# A two-helix face against a tryptophan and two arginines

A tryptophan sits on one helix of this site, with a glutamate a turn away and two arginines on another helix. The target is tRNA (cytidine(56)-2'-O)-methyltransferase from a Candidatus Bathyarchaeota archaeon, possibly just one domain of it. All structures and binding effects described here are predicted by computer, and none has been measured.

Target sequence: MTITVLRLGHRPQRDKRLSTHLILCARALGAEKVIYTGMRDPRLEESIVSVVNEWGGSFDIEYTASHRGVIRNWDGKIVHLTMYGLQAHEASREVKEIDEPLLIVVGGAKVPWDVYEGADWNVSVTTQPHSEVSALAIFMHLLQGDMALQHEFPGGRLKITPNPKGKDVEIEGGRRGRGSAKTKSSEST

Starting binder, 67 residues: SRKKLLNNIDLYLDELDDKFPDEDQRRISKLLYKKEKESPTNSIEASYEVDGKKYYVYISDKGIISQ

At the start, the binder's helix 1 lays D10, L13, D14 and D17 around target R68. Helix 2 sets D22, Q25, R26 and S29 against target W113. Each round makes swaps in the working design, the best binder so far, and is judged against it. Swaps always name binder residues.

## Helix 1 and the arginines

Round 1. D10 packs on target R68 and forms a salt bridge with target R72, while D18 grazes target K110. What does D10N/D18E do?

Result: A large predicted loss, with no reliable pose. Asparagine has aspartate's shape without its charge, so the missing salt bridge is a plausible cause, though D18E may contribute.

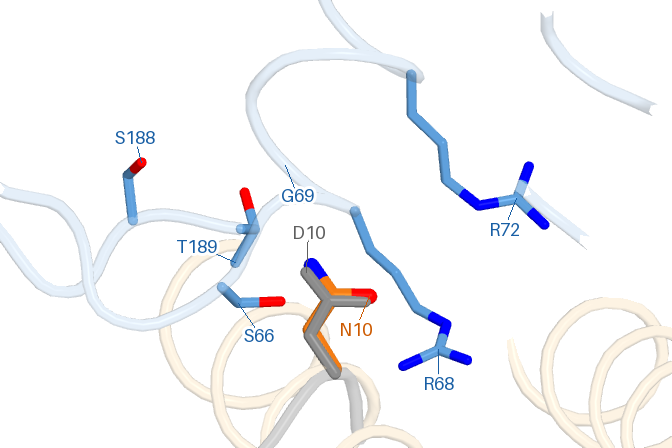
D10N near target S66, R68, G69 and R72, with the old side chain gray, the new one orange and target residues blue. Here and below, any dashes link polar atoms that lie close in one sampled model; the description keeps to bonds found in a majority of the models.

Round 2. L6 only brushes target R72, and D18 target K110. How does L6H/D18N fare?

Result: The pair is computed to be strongly unfavorable, and the binder cannot be placed with confidence. Such light contacts do not explain so large an effect.

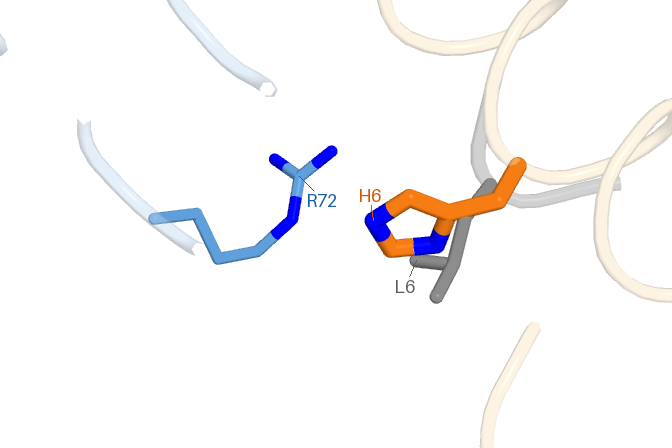
L6H beside target R72.

Round 3. D14 packs on and hydrogen-bonds to target S66 and forms a salt bridge with target R68. The binder's Q67, on strand 3, has no steady contact. What follows from D14T/Q67N?

Result: The modelled interface improves, and this becomes the working design. T14 hydrogen-bonds to target S66 and R68, binder L11 now packs on target A65, and N67 stays out of contact. A small hydroxyl side chain may suit this spot, where D10 and D17 already supply negative charge, but neither swap is tested alone.

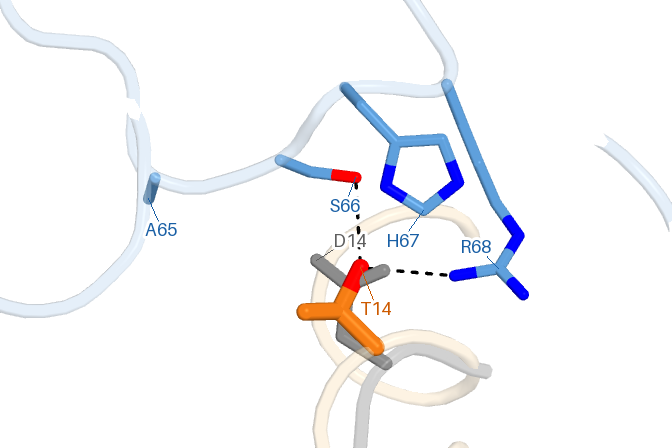
D14T with target A65, S66, H67 and R68.

## From the arginines to the tryptophan

Round 4. R26 packs on target W113 and forms a salt bridge with target E117. Y33 lightly touches target R68 and R72. What happens with R26S/Y33N?

Result: The binder is far less likely to bind, by the model, and has no dependable pose. Serine lacks both arginine's reach and its charge, which may be the reason, although a tyrosine ring disappears too.

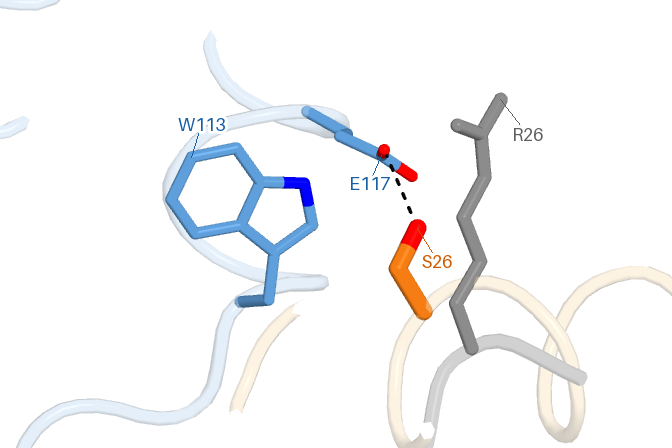
R26S near target W113 and E117.

Round 5. L13 packs on target R68, and R26 spans target W113 and E117. What is the effect of L13V/R26W?

Result: It is predicted to destabilize the complex greatly. V13 still packs on target R68, but binder L11 leaves target A65. W26 lies against target D114 and E117, with no salt bridge and no packing on the target's tryptophan. A neutral ring is probably a poor partner for two acids.

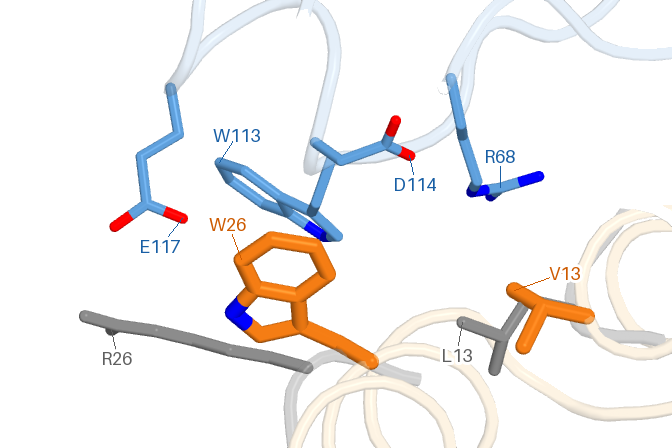
R26W and L13V with target R68, W113, D114 and E117.

Round 6. L13 rests on target R68, and T14 hydrogen-bonds to target S66 and R68. How does the site respond to L13W/T14E?

Result: The modelled interface deteriorates sharply, leaving no trustworthy pose. Both replacements are larger, so crowding around target R68 is a reasonable guess.

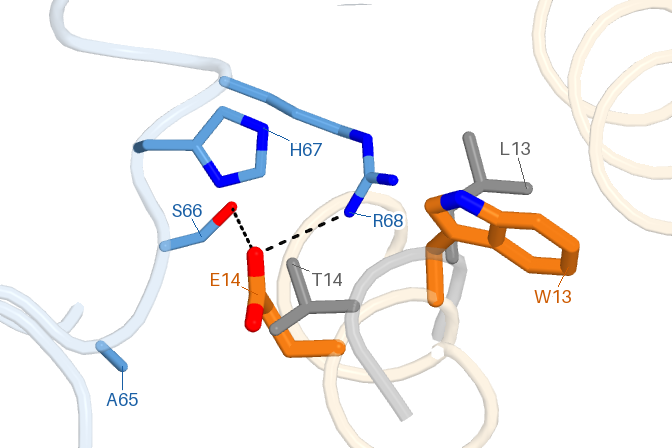
T14E and L13W with target A65, S66, H67 and R68.

Round 7. D17 forms a salt bridge with target R68 and packs on target P112, though it lies near the like charge of target D114. K30 grazes target W113. What comes of D17A/K30F?

Result: The predicted loss is large, and the pose is uncertain. Alanine removes a possible repulsion but also a salt bridge, which may matter more. The share of K30F is unknown.

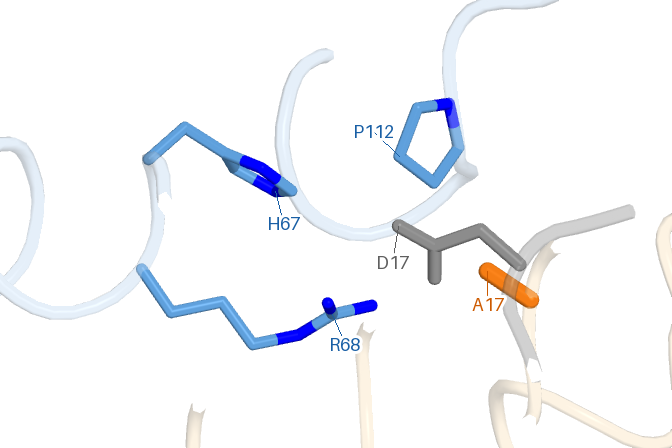
D17A, overlaid on the earlier pose, with target H67, R68 and P112.

Round 8. D22 and R26 both pack on target W113, and R26 also pairs with target E117. What does D22Y/R26L bring?

Result: It is computed to be highly unfavorable. Y22 packs on target V111, P112 and W113 and hydrogen-bonds to the V111 backbone. L26 still packs on target W113, and the backbone of binder Q25 bonds to that residue. The added contacts apparently cannot make up for the lost salt bridge to target E117.

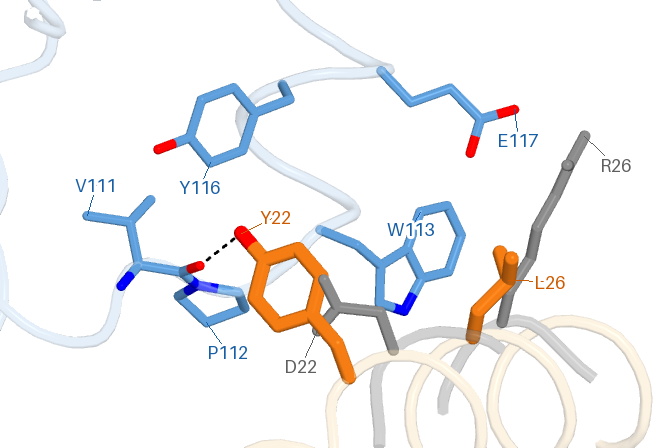
D22Y and R26L with target V111, P112, W113, Y116 and E117.

Round 9. L11 packs on target A65, while Q25 has no steady contact in the working design. Where does L11N/Q25V lead?

Result: The pair is predicted to stabilize the complex and is carried forward. V25 packs on target W113, and N11 only skims target A65 and S66. Binder T14 now packs on target S66, while binder D10 gains hydrogen bonds from its own backbone to target S66 and to the backbone of target G69. Binder D17 no longer sits close to target D114. Valine's nonpolar surface plausibly suits the tryptophan ring, but helix 1 also seems better seated, so credit cannot be divided.

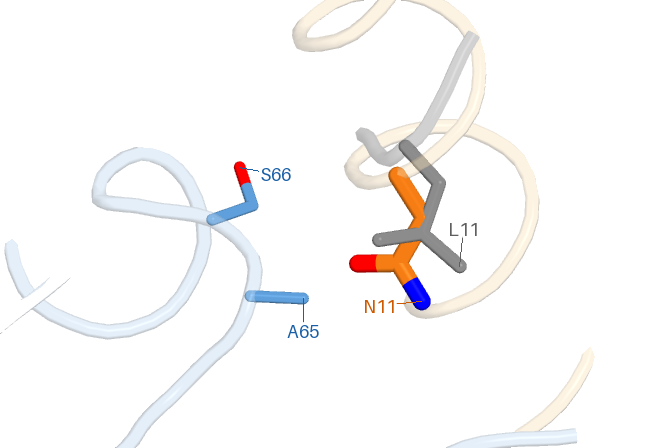
L11N beside target A65 and S66.

## Around the arginines and along helix 2

Round 10. L6 barely reaches target R72, and N11 skims target A65 and S66. What about L6H/N11D?

Result: By the model, binding becomes much less likely. H6 packs on and hydrogen-bonds to target R72, D11 remains peripheral, and binder D22 gains packing and a hydrogen bond at target W113. However, binder D10 loses its bond to target G69. Histidine may disturb D10's position, and L6H was also part of the loss in round 2, though it is never isolated.

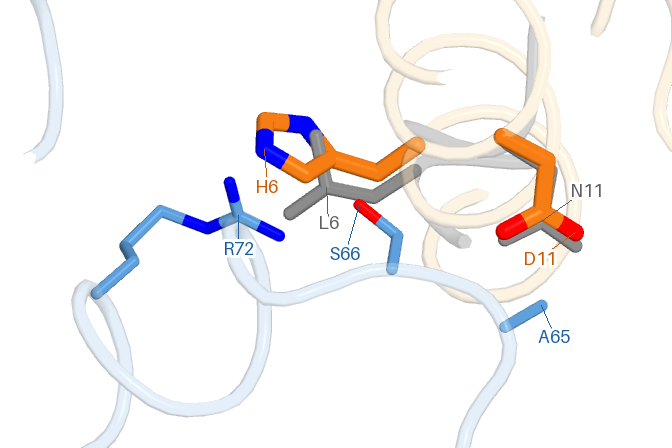
N11D and L6H with target A65, S66 and R72.

Round 11. D10 now engages target S66, R68, G69 and R72. F20, in the loop between the helices, brushes target K110. How does D10V/F20L turn out?

Result: It is predicted to be severely destabilizing, and no convincing pose emerges. Valine cannot form a salt bridge with target R72, a likely cost whatever F20L does.

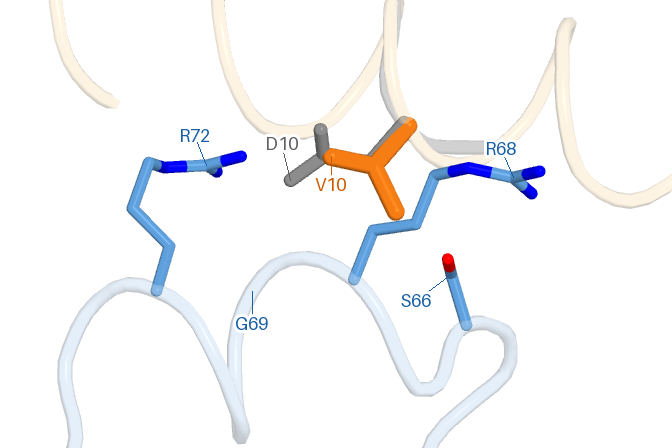
D10V, overlaid on the earlier pose, with target S66, R68, G69 and R72.

Round 12. N7 just touches target E187, and Y33 just touches target R68 and R72. What changes with N7D/Y33L?

Result: The modelled interface deteriorates badly. Neither new residue holds a steady contact. Binder D22 gains contacts with target P112 and W113, but binder V25 and S29 come off the tryptophan, and T14 stops packing on target S66. The swaps may act indirectly, by shifting how the helices sit.

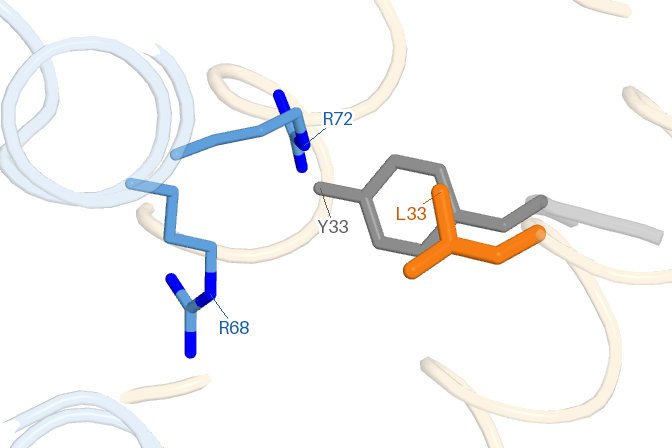
Y33L near target R68 and R72.

Round 13. R26 links target W113 and E117, while Y33 lies at the edge of target R68 and R72. What is the verdict on R26H/Y33D?

Result: A steep predicted loss, without a reliable pose. Histidine is shorter than arginine and mostly neutral, so it probably cannot replace the salt bridge. Every swap of Y33 has also accompanied a loss, so either position could be responsible.

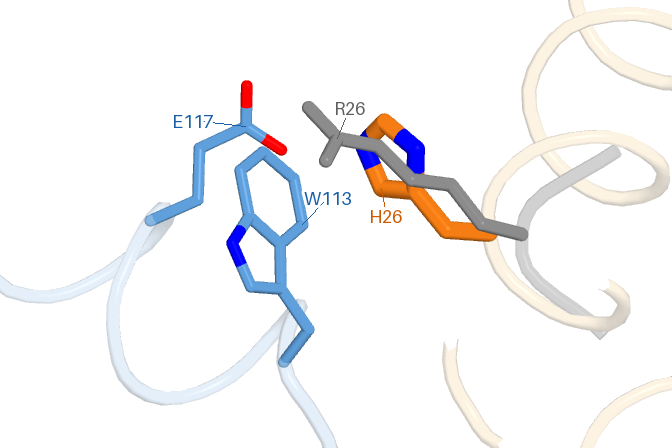
R26H near target W113 and E117.

Round 14. D10 touches target S66, R68 and G69 and pairs with target R72, while F20 grazes target K110. What does D10E/F20L do?

Result: The pair is computed to be very unfavorable, with the binder's placement unresolved. Glutamate keeps the charge but adds a carbon, so length may matter too. Alternatively, F20L, shared with round 11, could explain both losses.

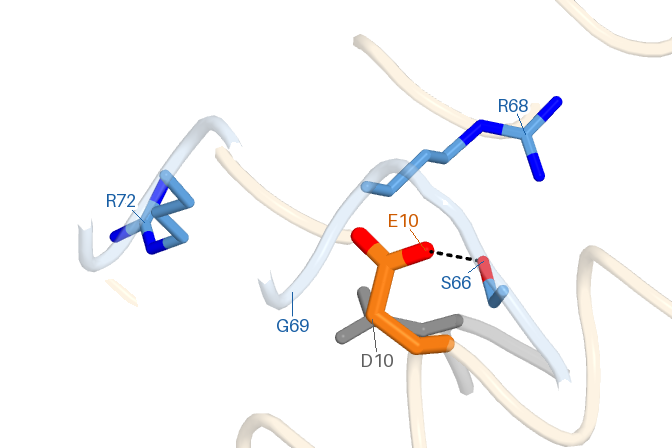
D10E with target S66, R68, G69 and R72.

## The loop and its flanking helices

Round 15. Neither P21 in the loop nor K30 on helix 2 has a steady target contact. How does P21D/K30D fare?

Result: A predicted gain, which makes this the working design. Neither aspartate holds a target contact, but binder D22 gains packing on target W113 and a hydrogen bond to its backbone. Removing proline may let the loop settle differently. Those D22 contacts also appeared in the losing rounds 10 and 12, so they do not fully explain the gain.

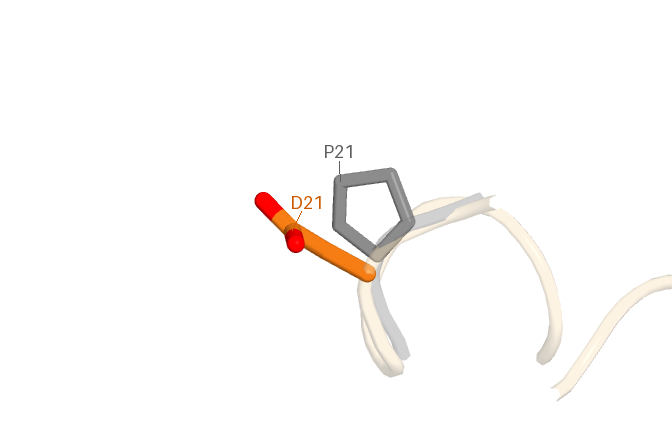
P21D, with no target residue close enough to draw.

Round 16. T14 hydrogen-bonds to target S66 and R68 and packs on the serine. R26 contacts target W113 and E117. What follows from T14H/R26V?

Result: The variant is much less likely to bind, by the model, and its pose is unreliable. Histidine may be too bulky beside target S66, and valine cannot pair with target E117.

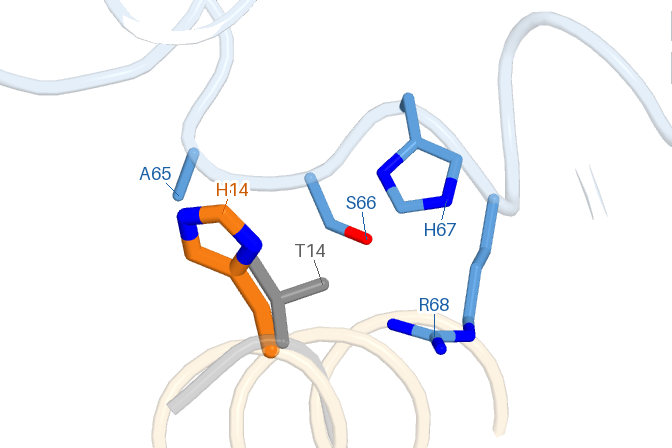
T14H, overlaid on the earlier pose, with target A65, S66, H67 and R68.

Round 17. R26 and S29 both pack on target W113, with R26 also bridging to target E117. What is the effect of R26F/S29V?

Result: It is predicted to destabilize the complex heavily, and no confident placement is found. A greasier surface might seem to suit tryptophan, but phenylalanine, like every replacement tried at position 26, gives up the likely important salt bridge.

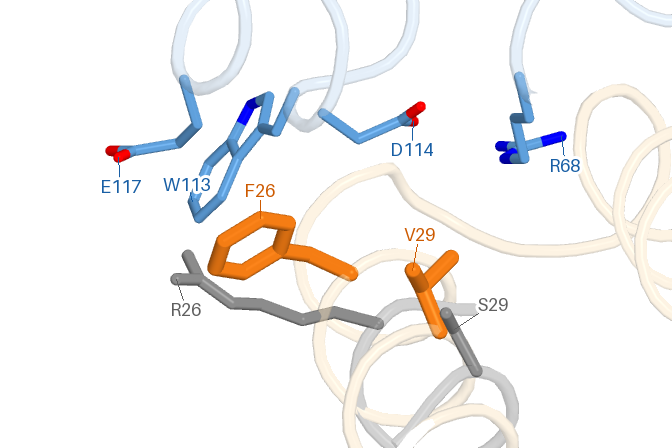
R26F and S29V with target R68, W113, D114 and E117.

Round 18. L6 grazes target R72, and D10 engages target S66, R68, G69 and R72. What happens with L6Y/D10G?

Result: Another large predicted loss, with no dependable pose. Glycine removes the acidic side chain and tends to loosen helices, and either could contribute, as could the larger residue at position 6.

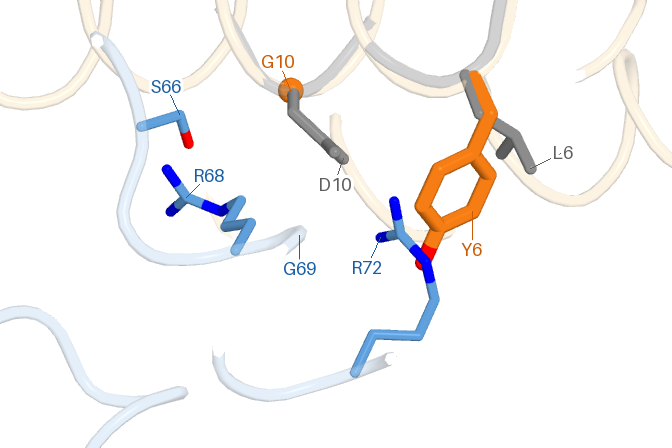
D10G and L6Y, overlaid on the earlier pose, with target S66, R68, G69 and R72.

## The whole interface

The best design comes from round 15 and carries L11N/D14T/P21D/Q25V/K30D/Q67N. It is computed to be far more favorable than the start, and its interface is predicted with confidence. In that model, the backbones of binder D17 and F20 also hydrogen-bond to target K110.

Final binder: SRKKLLNNIDNYLTELDDKFDDEDVRRISDLLYKKEKESPTNSIEASYEVDGKKYYVYISDKGIISN

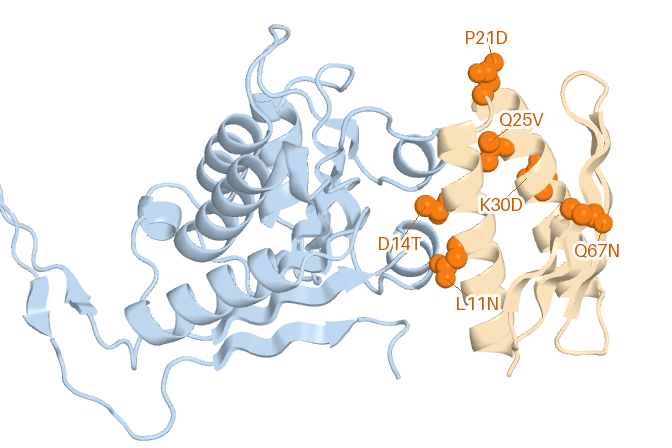
The whole final complex, with the target pale blue, the binder pale orange and side chains that differ from the start as orange spheres.

## What this target wants

Every round changes two residues, so single-position preferences are inferences. On helix 1, the predictions favor aspartates at binder positions 10 and 17, pairing with target R72 and R68 respectively. Between them, they favor leucine at 13 to pack on target R68 and a compact hydrogen-bonding threonine at 14 to meet target S66 and R68.

On helix 2, they favor surrounding target W113 with the modest side chains of D22, V25 and S29, plus an arginine at 26 that both packs on the ring and pairs with target E117.

They weigh against replacing D10, D17 or R26, and against enlarging positions 13 and 14. Even the lightly touching L6, F20 and Y33 appear safer left alone. Extra contacts do not ensure a predicted gain, particularly when they cost a salt bridge.